Target, a carrier domain-containing protein from Bacteroidota: MEEQKVIELIAEALEVGIETIASETLLDDLEEYDSMGKLSIIVILDEEYDKSLSGEEMASFKTVSDIISFALK

Starting antibody Fv, each chain numbered sequentially: VH: QVQLVQSGAEMKKPGSSVKVSCKASGGKLDLYIIDWVRQAPGQGLEWMGGILVFFDEAKYAEKFQGRLTITADRATNTAYMELSSLRFEDTAIYYCARRRRVTISSSYYAYWGQGTLVTVSS VL: DIVMTQSPLSLPVTPGEPASISCRSNQSVLNKMRISILNWYLQRPGQSPQVLIYFLSNRYPGVPDRFSGSGSGTDFTLKISRVEAEDVGVYYCMQNLQGPATFGPGTKVDIK

Predicted complex (target, then binder):
Amino acid sequence: MEEQKVIELIAEALEVGIETIASETLLDDLEEYDSMGKLSIIVILDEEYDKSLSGEEMASFKTVSDIISFALK
Amino acid sequence: QVQLVQSGAEMKKPGSSVKVSCKASGGKLDLYIIDWVRQAPGQGLEWMGGILVFFDEAKYAEKFQGRLTITADRATNTAYMELSSLRFEDTAIYYCARRRRVTISSSYYAYWGQGTLVTVSS
Amino acid sequence: DIVMTQSPLSLPVTPGEPASISCRSNQSVLNKMRISILNWYLQRPGQSPQVLIYFLSNRYPGVPDRFSGSGSGTDFTLKISRVEAEDVGVYYCMQNLQGPATFGPGTKVDIK
């Protein structure tokens, strides 16, 4: 449920190794964080955490920590 | 439960255009990718293109580049395809299909519209 | 483009007997997570396609367990352990690992 679970879901959605993702990781450094990757994250937030993400909120995310904070708030 | 309901059959002349709608119910269209797949009489399935609704980003198969436009209207939960410069060989059933997305590279078509027959004849 | 082929293209069957449909791709359909992005659809007469099997071997909810998918690398098989009258239609394999999404030519299954 906690921070680590969100990180695991992000890694799975983006098809990256769990060791490449930490809360401080910059999203812009991830090639996989393109429109398809962003959509996978949007779906996870909606389906797993019942959080609906706006385009403005998505654009404001800079680090993995931003996604985690949105998921767990 | 998700349903995709398409607009009705069309009779068109060569050189004209057709616009087919695909209305989603039981879910929000903007969370998904809507693809368009056609099937000529007696033929198999052919992917034409699709749209990432949240980002308003459409992609097209090379053979349709320049005459196919795919759009979506989030307010009405409806996706559209418009095919211009119609030819006799464009006679087909046109399906919309929603991808069930699991990860960035893994998806399948969980839901299909009922199909729209487009007949191109003079 | 990843080219998908199927054999046979036409498959007459007797109810109660097994059936097997082959699909082949000219490139691997494995993603980075070692999942085969290979799906099977059935199109019954006069109907839209419907998913049977996703990612090689997973039955979509509601699909009877007489349907099974298997394969490796570039060779894939859909099996029907005991064909029923409702299984008539055209079976398509499809890859969606790499754009454009491509379908096999279809295998028409008919009762004989």
């Amino acid at each position: 449920m906690e921070e680590q679970k969100v990180i695991e879901l992000i890694a799975e959605a983006l098809e990256v190794g769990i060791e490449t993702i930490a809360s401080e990781t910059l999203l812009d450094d991830l090639e996989e964080y393109d429109s398809m990757g962003k959509l996978s994250i949007i779906v996870i937030l909606d389906e797993e955490y019942d959080k609906s993400l706006s385009g403005e909120e998505m654009a404001s995310f800079k680090t993995v920590s931003d996604i985690i904070s949105f998921a767990l708030k | 439960q998700v349903q995709l309901v398409q607009s009705g059959a069309e009779m068109k002349k060569p050189g004209s255009s057709v616009k087919v709608s695909c209305k989603a119910s039981g879910g929000k269209l903007d969370l998904y990718i809507i693809d368009w797949v056609r099937q000529a009489p007696g033929q198999g399935l052919e992917w034409m293109g699709g749209i990432l609704v949240f980002f308003d980003e459409a992609k097209y198969a090379e053979k349709f580049q320049g005459r196919l436009t795919i759009t979506a209207d989030r307010a009405t939960n409806t996706a559209y395809m418009e095919l211009s410069s119609l030819r006799f060989e464009d006679t087909a059933i046109y399906y919309c299909a929603r991808r069930r997305r699991v990860t960035i590279s893994s998806s399948y078509y969980a839901y299909w519209g009922q199909g729209t027959l487009v007949t191109v004849s003079s | 483009d990843i080219v998908m082929t199927q054999s046979p293209l036409s498959l007459p069957v007797t109810p109660g007997e097994p059936a097997s449909i082959s699909c082949r791709s000219n490139q691997s359909v494995l993603n980075k997570m070692r999942i085969s992005i290979l799906n099977w659809y059935l199109q019954r007469p006069g109907q839209s396609p419907q998913v049977l099997i996703y990612f090689l071997s997973n039955r979509y909810p509601g699909v009877p367990d007489r349907f099974s998918g298997s394969g490796s690398g570039t060779d894939f098989t859909l099996k029907i352990s005991r064909v029923e009258a409702e299984d008539v239609g055209v079976y398509y394999c499809m890859q969606n690992l790499q754009g454009p999404a491509t379908f096999g030519p279809g295998t028409k299954v008919d009762i004989k």

All structures and binding outcomes here come from computation rather than experiment.

## Design 1

Heavy-chain Phe54, in CDR-H2, rests against the target's Ile42, Leu53, Ser54 and Gly55. What does F54M do?

Prediction: It ranks far worse than the starting design, and the antibody cannot be placed reliably. This early interface may depend on the ring's broad contact.

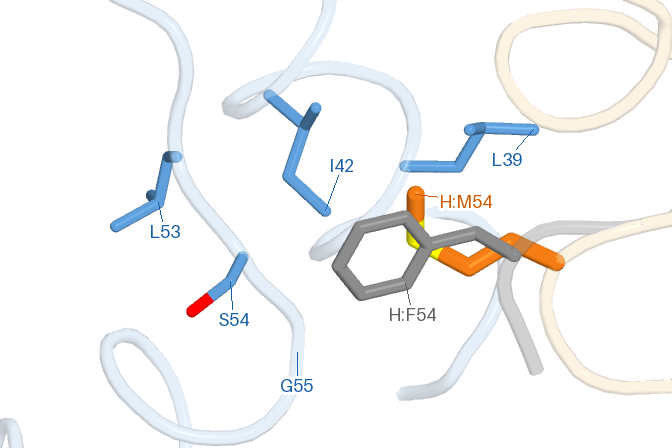
Heavy-chain F54M near target Ile42 and Leu53, with the old side chain gray, the new one orange and target residues blue. These views use one predicted model apiece and draw its polar contacts as dashes; a bond that most other predictions lack is treated as absent in the text.

## Design 2

Heavy-chain Phe55 lies against target Ser35, Lys38, Leu39 and Ile42. How does F55Y fare?

Prediction: It is a much poorer predicted binder, with no dependable placement. The added hydroxyl may be hard to accommodate in this partly nonpolar patch.

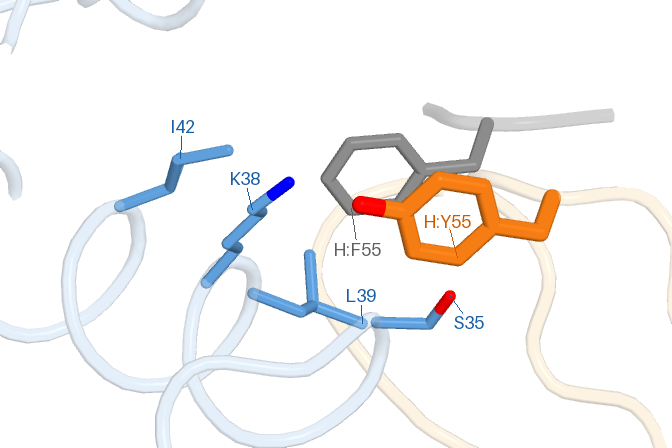
Heavy-chain F55Y with target Ser35, Lys38, Leu39 and Ile42.

## Design 3

Heavy-chain Arg99, in CDR-H3, only grazes target Met36. Does reversing its charge with R99E matter?

Prediction: The ranking hardly moves. Glu99 makes no lasting contact, so the position is probably peripheral.

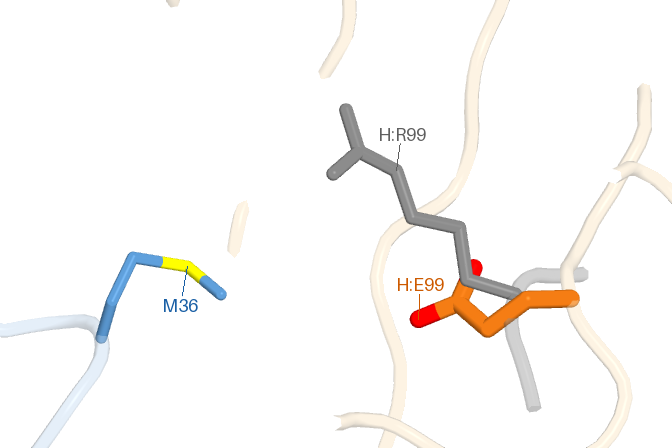
Heavy-chain R99E with target Met36.

## Design 4

What if F54K puts a positive charge where heavy-chain Phe54 meets target Ile42 and Leu53 through Gly55?

Prediction: It is far inferior by the score, and its binding position is uncertain. As with methionine, losing the ring may unsettle the starting interface.

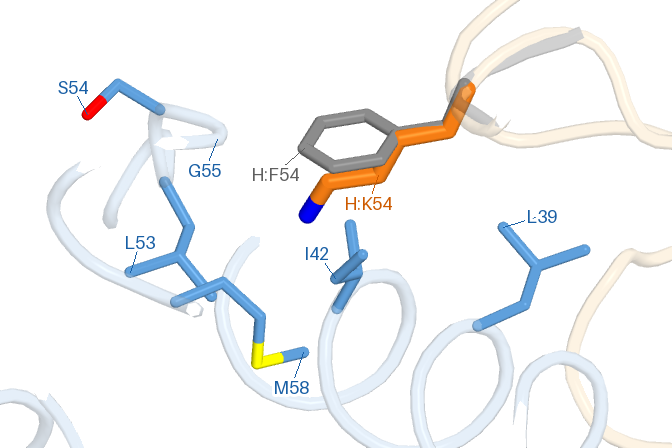
Heavy-chain F54K, laid onto the earlier design's pose, near target Ile42, Leu53 and Met58.

## Design 5

Heavy-chain Ser106 brushes target Glu15. What follows from S106D?

Prediction: It ties, roughly, with the incumbent, still the starting design. Asp106 has no stable partner, and heavy-chain Thr103 loses target Ala13 and Glu15, apparently at little cost.

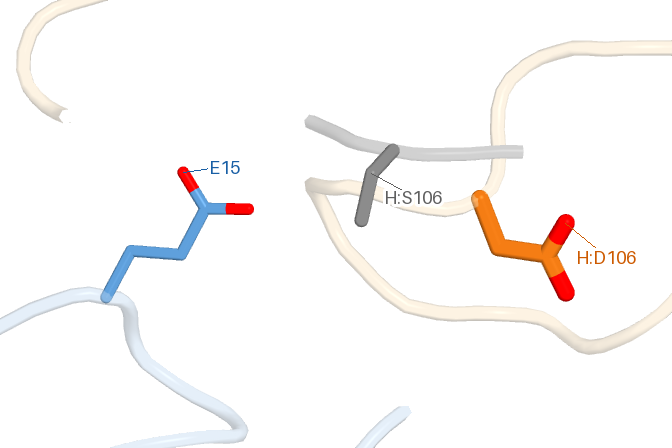
Heavy-chain S106D with target Glu15.

## Design 6

Heavy-chain Ile104 contacts target Leu14, Glu15, Glu32, Met36 and Gly37, and its backbone hydrogen-bonds to Ala13 and Ser40. How does I104R compare?

Prediction: It ranks better and becomes the incumbent. Arg104 loses the Ala13 bond but keeps the rest, adding a salt bridge to target Asp34 and a hydrogen bond to Glu32's backbone. Its long stem likely preserves packing while its charged tip suits the acidic loop.

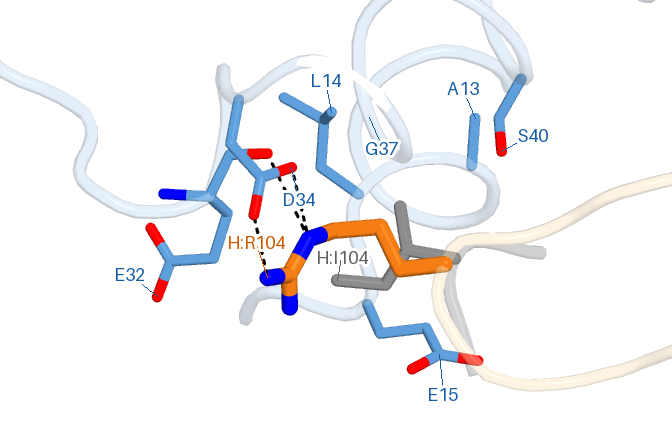
Heavy-chain I104R near target Glu15, Glu32 and Asp34.

## Design 7

With Arg104 in place, heavy-chain Phe55 touches target Ser35, Lys38 and Ile42. What does F55Y do here?

Prediction: Again it ranks far worse. Tyr55 retains only Ser35, while heavy-chain Arg101 gains salt bridges to target Glu47 and Glu48. The hydroxyl may force a shift that these bridges cannot repay.

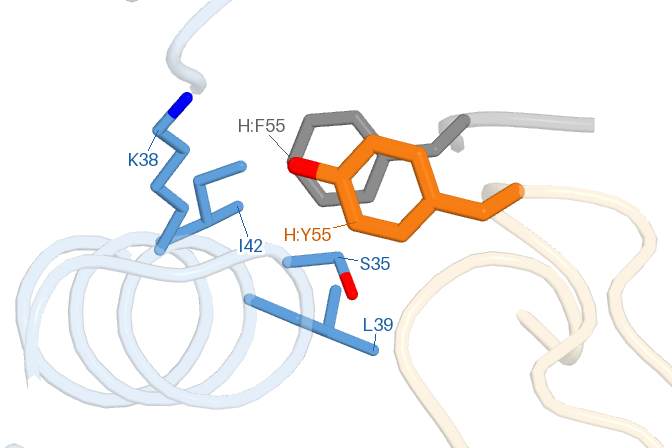
Heavy-chain F55Y beside target Ser35, Lys38, Leu39 and Ile42.

## Design 8

Heavy-chain Leu31, in CDR-H1, leans on target Asp46. What comes of the isomeric change L31I?

Prediction: This design is superior by the score and is carried forward. Ile31 reaches target Ile42 and Val43 as well as Asp46, and heavy-chain Tyr32 gains contact with Val43 and a hydrogen bond to Glu47. Branching nearer the backbone seems to fit this helix face better.

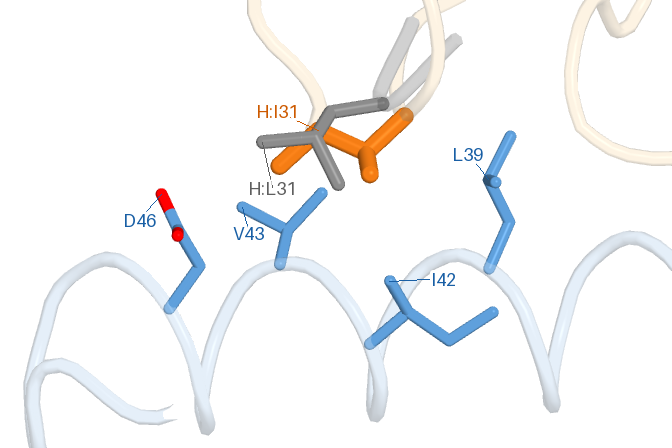
Heavy-chain L31I with target Ile42, Val43 and Asp46.

## Design 9

Heavy-chain Ser105 hydrogen-bonds to target Glu15 through backbone and side chain. How does S105T rank?

Prediction: It is level with the incumbent, which stays. Thr105 keeps that bonding and adds packing on Glu15, while heavy-chain Arg104 gains contacts with Glu15 and Asp34. Either hydroxyl residue appears to serve.

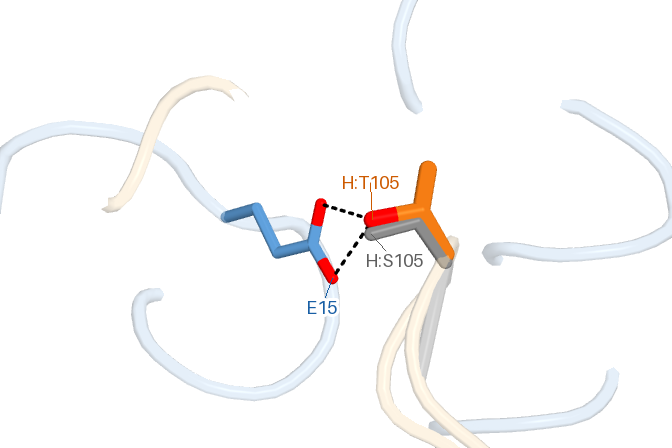
Heavy-chain S105T with target Glu15.

## Design 10

Heavy-chain Arg101 now sits against target Met36 and Ser40. What happens with R101L?

Prediction: The result is a better predicted binder and the new incumbent. Leu101 touches target Met36, Leu39 and Ser40, although heavy-chain Thr103 and Arg104 lose their backbone bonds to Ser40, and Arg104 leaves Gly37. A nonpolar side chain plausibly suits this greasy surface better than an unpaired charge.

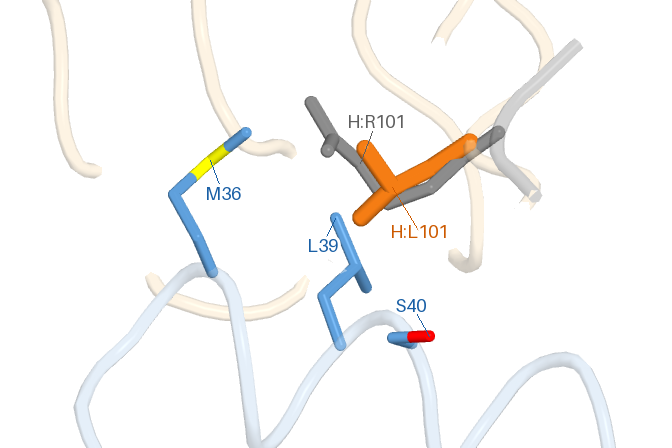
Heavy-chain R101L with target Met36, Leu39 and Ser40.

## Design 11

Heavy-chain Tyr32 hydrogen-bonds to target Glu47. What is the effect of Y32K?

Prediction: The score is essentially unchanged, and Tyr32 stays. Lys32 lies against target Val43 without pairing with Glu47, and heavy-chain Phe55 loses Ile42. A nearby acid evidently does not guarantee a salt bridge.

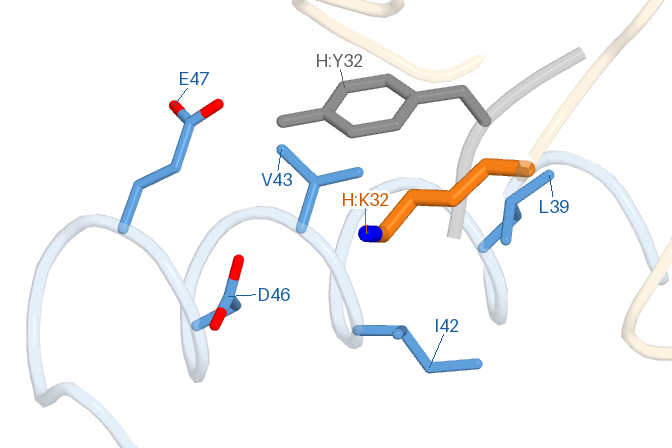
Heavy-chain Y32K near target Val43, Asp46 and Glu47.

## Design 12

Heavy-chain Leu52 covers target Ser35, Met36 and Leu39. How does L52I do?

Prediction: It ranks about the same and is not kept. Ile52 holds Met36 and Leu39 but not Ser35, and heavy-chain Phe55 loses Leu39. Either isomer seems to supply enough nonpolar cover.

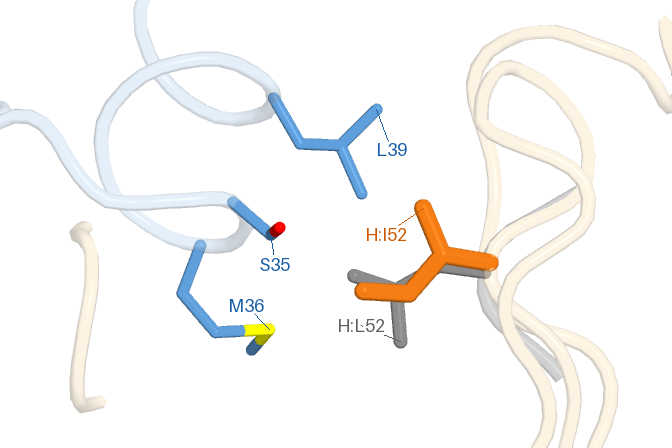
Heavy-chain L52I with target Ser35, Met36 and Leu39.

## Design 13

Light-chain Lys32, in CDR-L1, forms a salt bridge with target Glu32, touches Glu15 and hydrogen-bonds to its backbone. Where does K32I land?

Prediction: It is a comparable predicted binder, so the incumbent stands. Ile32 merely skims Glu15. The lost polar contacts may be worth little because water competes for them.

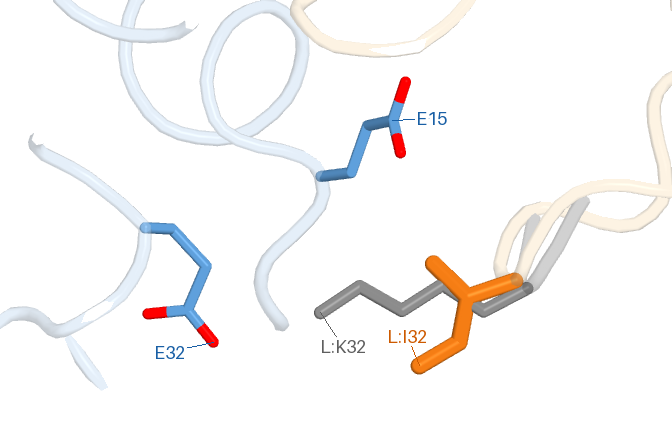
Light-chain K32I with target Glu15 and Glu32.

## Design 14

Heavy-chain Phe54 still contacts target Ile42, Leu53, Ser54 and Gly55. What does F54E bring?

Prediction: It ranks about level, and Phe54 stays. Glu54 touches Ser54 and Gly55 and hydrogen-bonds to Gly55's backbone, but sits near the like-charged target Glu56. Heavy-chain Lys28 loses its bond to target Ser52, and heavy-chain Phe55 leaves Ser35. The contacts do not explain this tolerance; the changes adopted since the methionine and lysine designs may make the ring less necessary.

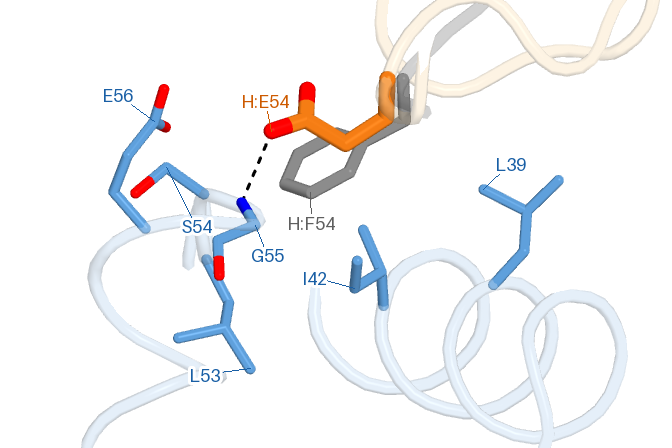
Heavy-chain F54E near target Ser54, Gly55 and Glu56.

## Design 15

Heavy-chain Val102 makes only glancing contact with target Ser40. Does trimming it with V102A register?

Prediction: The score barely responds, and Val102 remains. Ala102 is just as marginal, suggesting that this side chain contributes little. Light-chain Asn31 gains a hydrogen bond to target Glu15 without evident benefit.

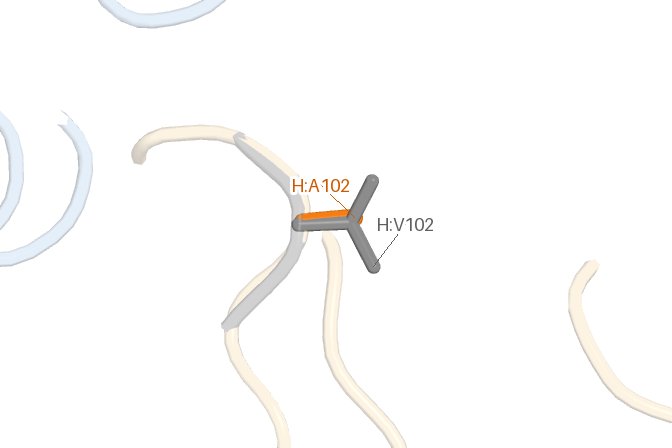
Heavy-chain V102A, with no target residue close enough to be drawn.

## Design 16

Heavy-chain Glu57 hydrogen-bonds to target Ser35. How does E57T turn out?

Prediction: It is neither superior nor inferior by the score, so Glu57 stays. Thr57 makes no persistent contact, and heavy-chain Leu52 and Phe55 lose target Leu39. The Ser35 bond appears dispensable.

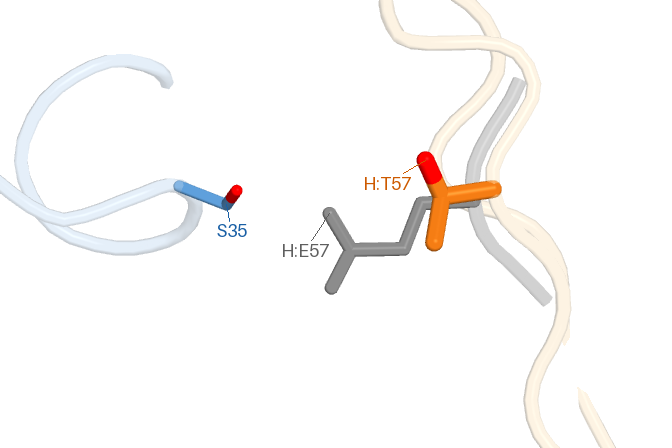
Heavy-chain E57T with target Ser35.

## What the predictions favor

Design 10 is the best overall, carrying heavy-chain L31I/R101L/I104R. It ranks far better than the start, and its interface is modelled with confidence.

Final sequence: VH: QVQLVQSGAEMKKPGSSVKVSCKASGGKLDIYIIDWVRQAPGQGLEWMGGILVFFDEAKYAEKFQGRLTITADRATNTAYMELSSLRFEDTAIYYCARRRLVTRSSSYYAYWGQGTLVTVSS VL: DIVMTQSPLSLPVTPGEPASISCRSNQSVLNKMRISILNWYLQRPGQSPQVLIYFLSNRYPGVPDRFSGSGSGTDFTLKISRVEAEDVGVYYCMQNLQGPATFGPGTKVDIK

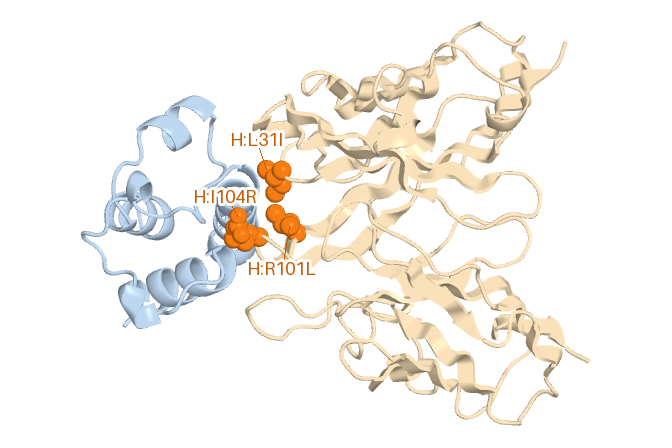
The whole final complex, with the target pale blue, the antibody pale orange and side chains differing from the start as orange spheres.

The predictions favor nonpolar cover over the target's Met36, Leu39, Ile42 and Val43, supplied by heavy-chain Ile31, Ile33, Leu52, Phe55 and Leu101. Isoleucine is preferred to leucine at 31, and leucine to arginine at 101, while either isomer serves at 52.

On the acidic side, they favor heavy-chain Arg104 reaching target Glu32 and Asp34, with serine or threonine at 105 bonding to Glu15. The polar contacts of heavy-chain Tyr32 and Glu57 and light-chain Lys32 look individually expendable, and heavy-chain 99, 102 and 106 tolerate the changes tried.

The clearest thing to avoid is tyrosine at heavy-chain 55, which ranks far worse in both settings. Phenylalanine is the safest choice at heavy-chain 54: methionine and lysine rank far worse in the starting design, and glutamate only draws level in the improved one.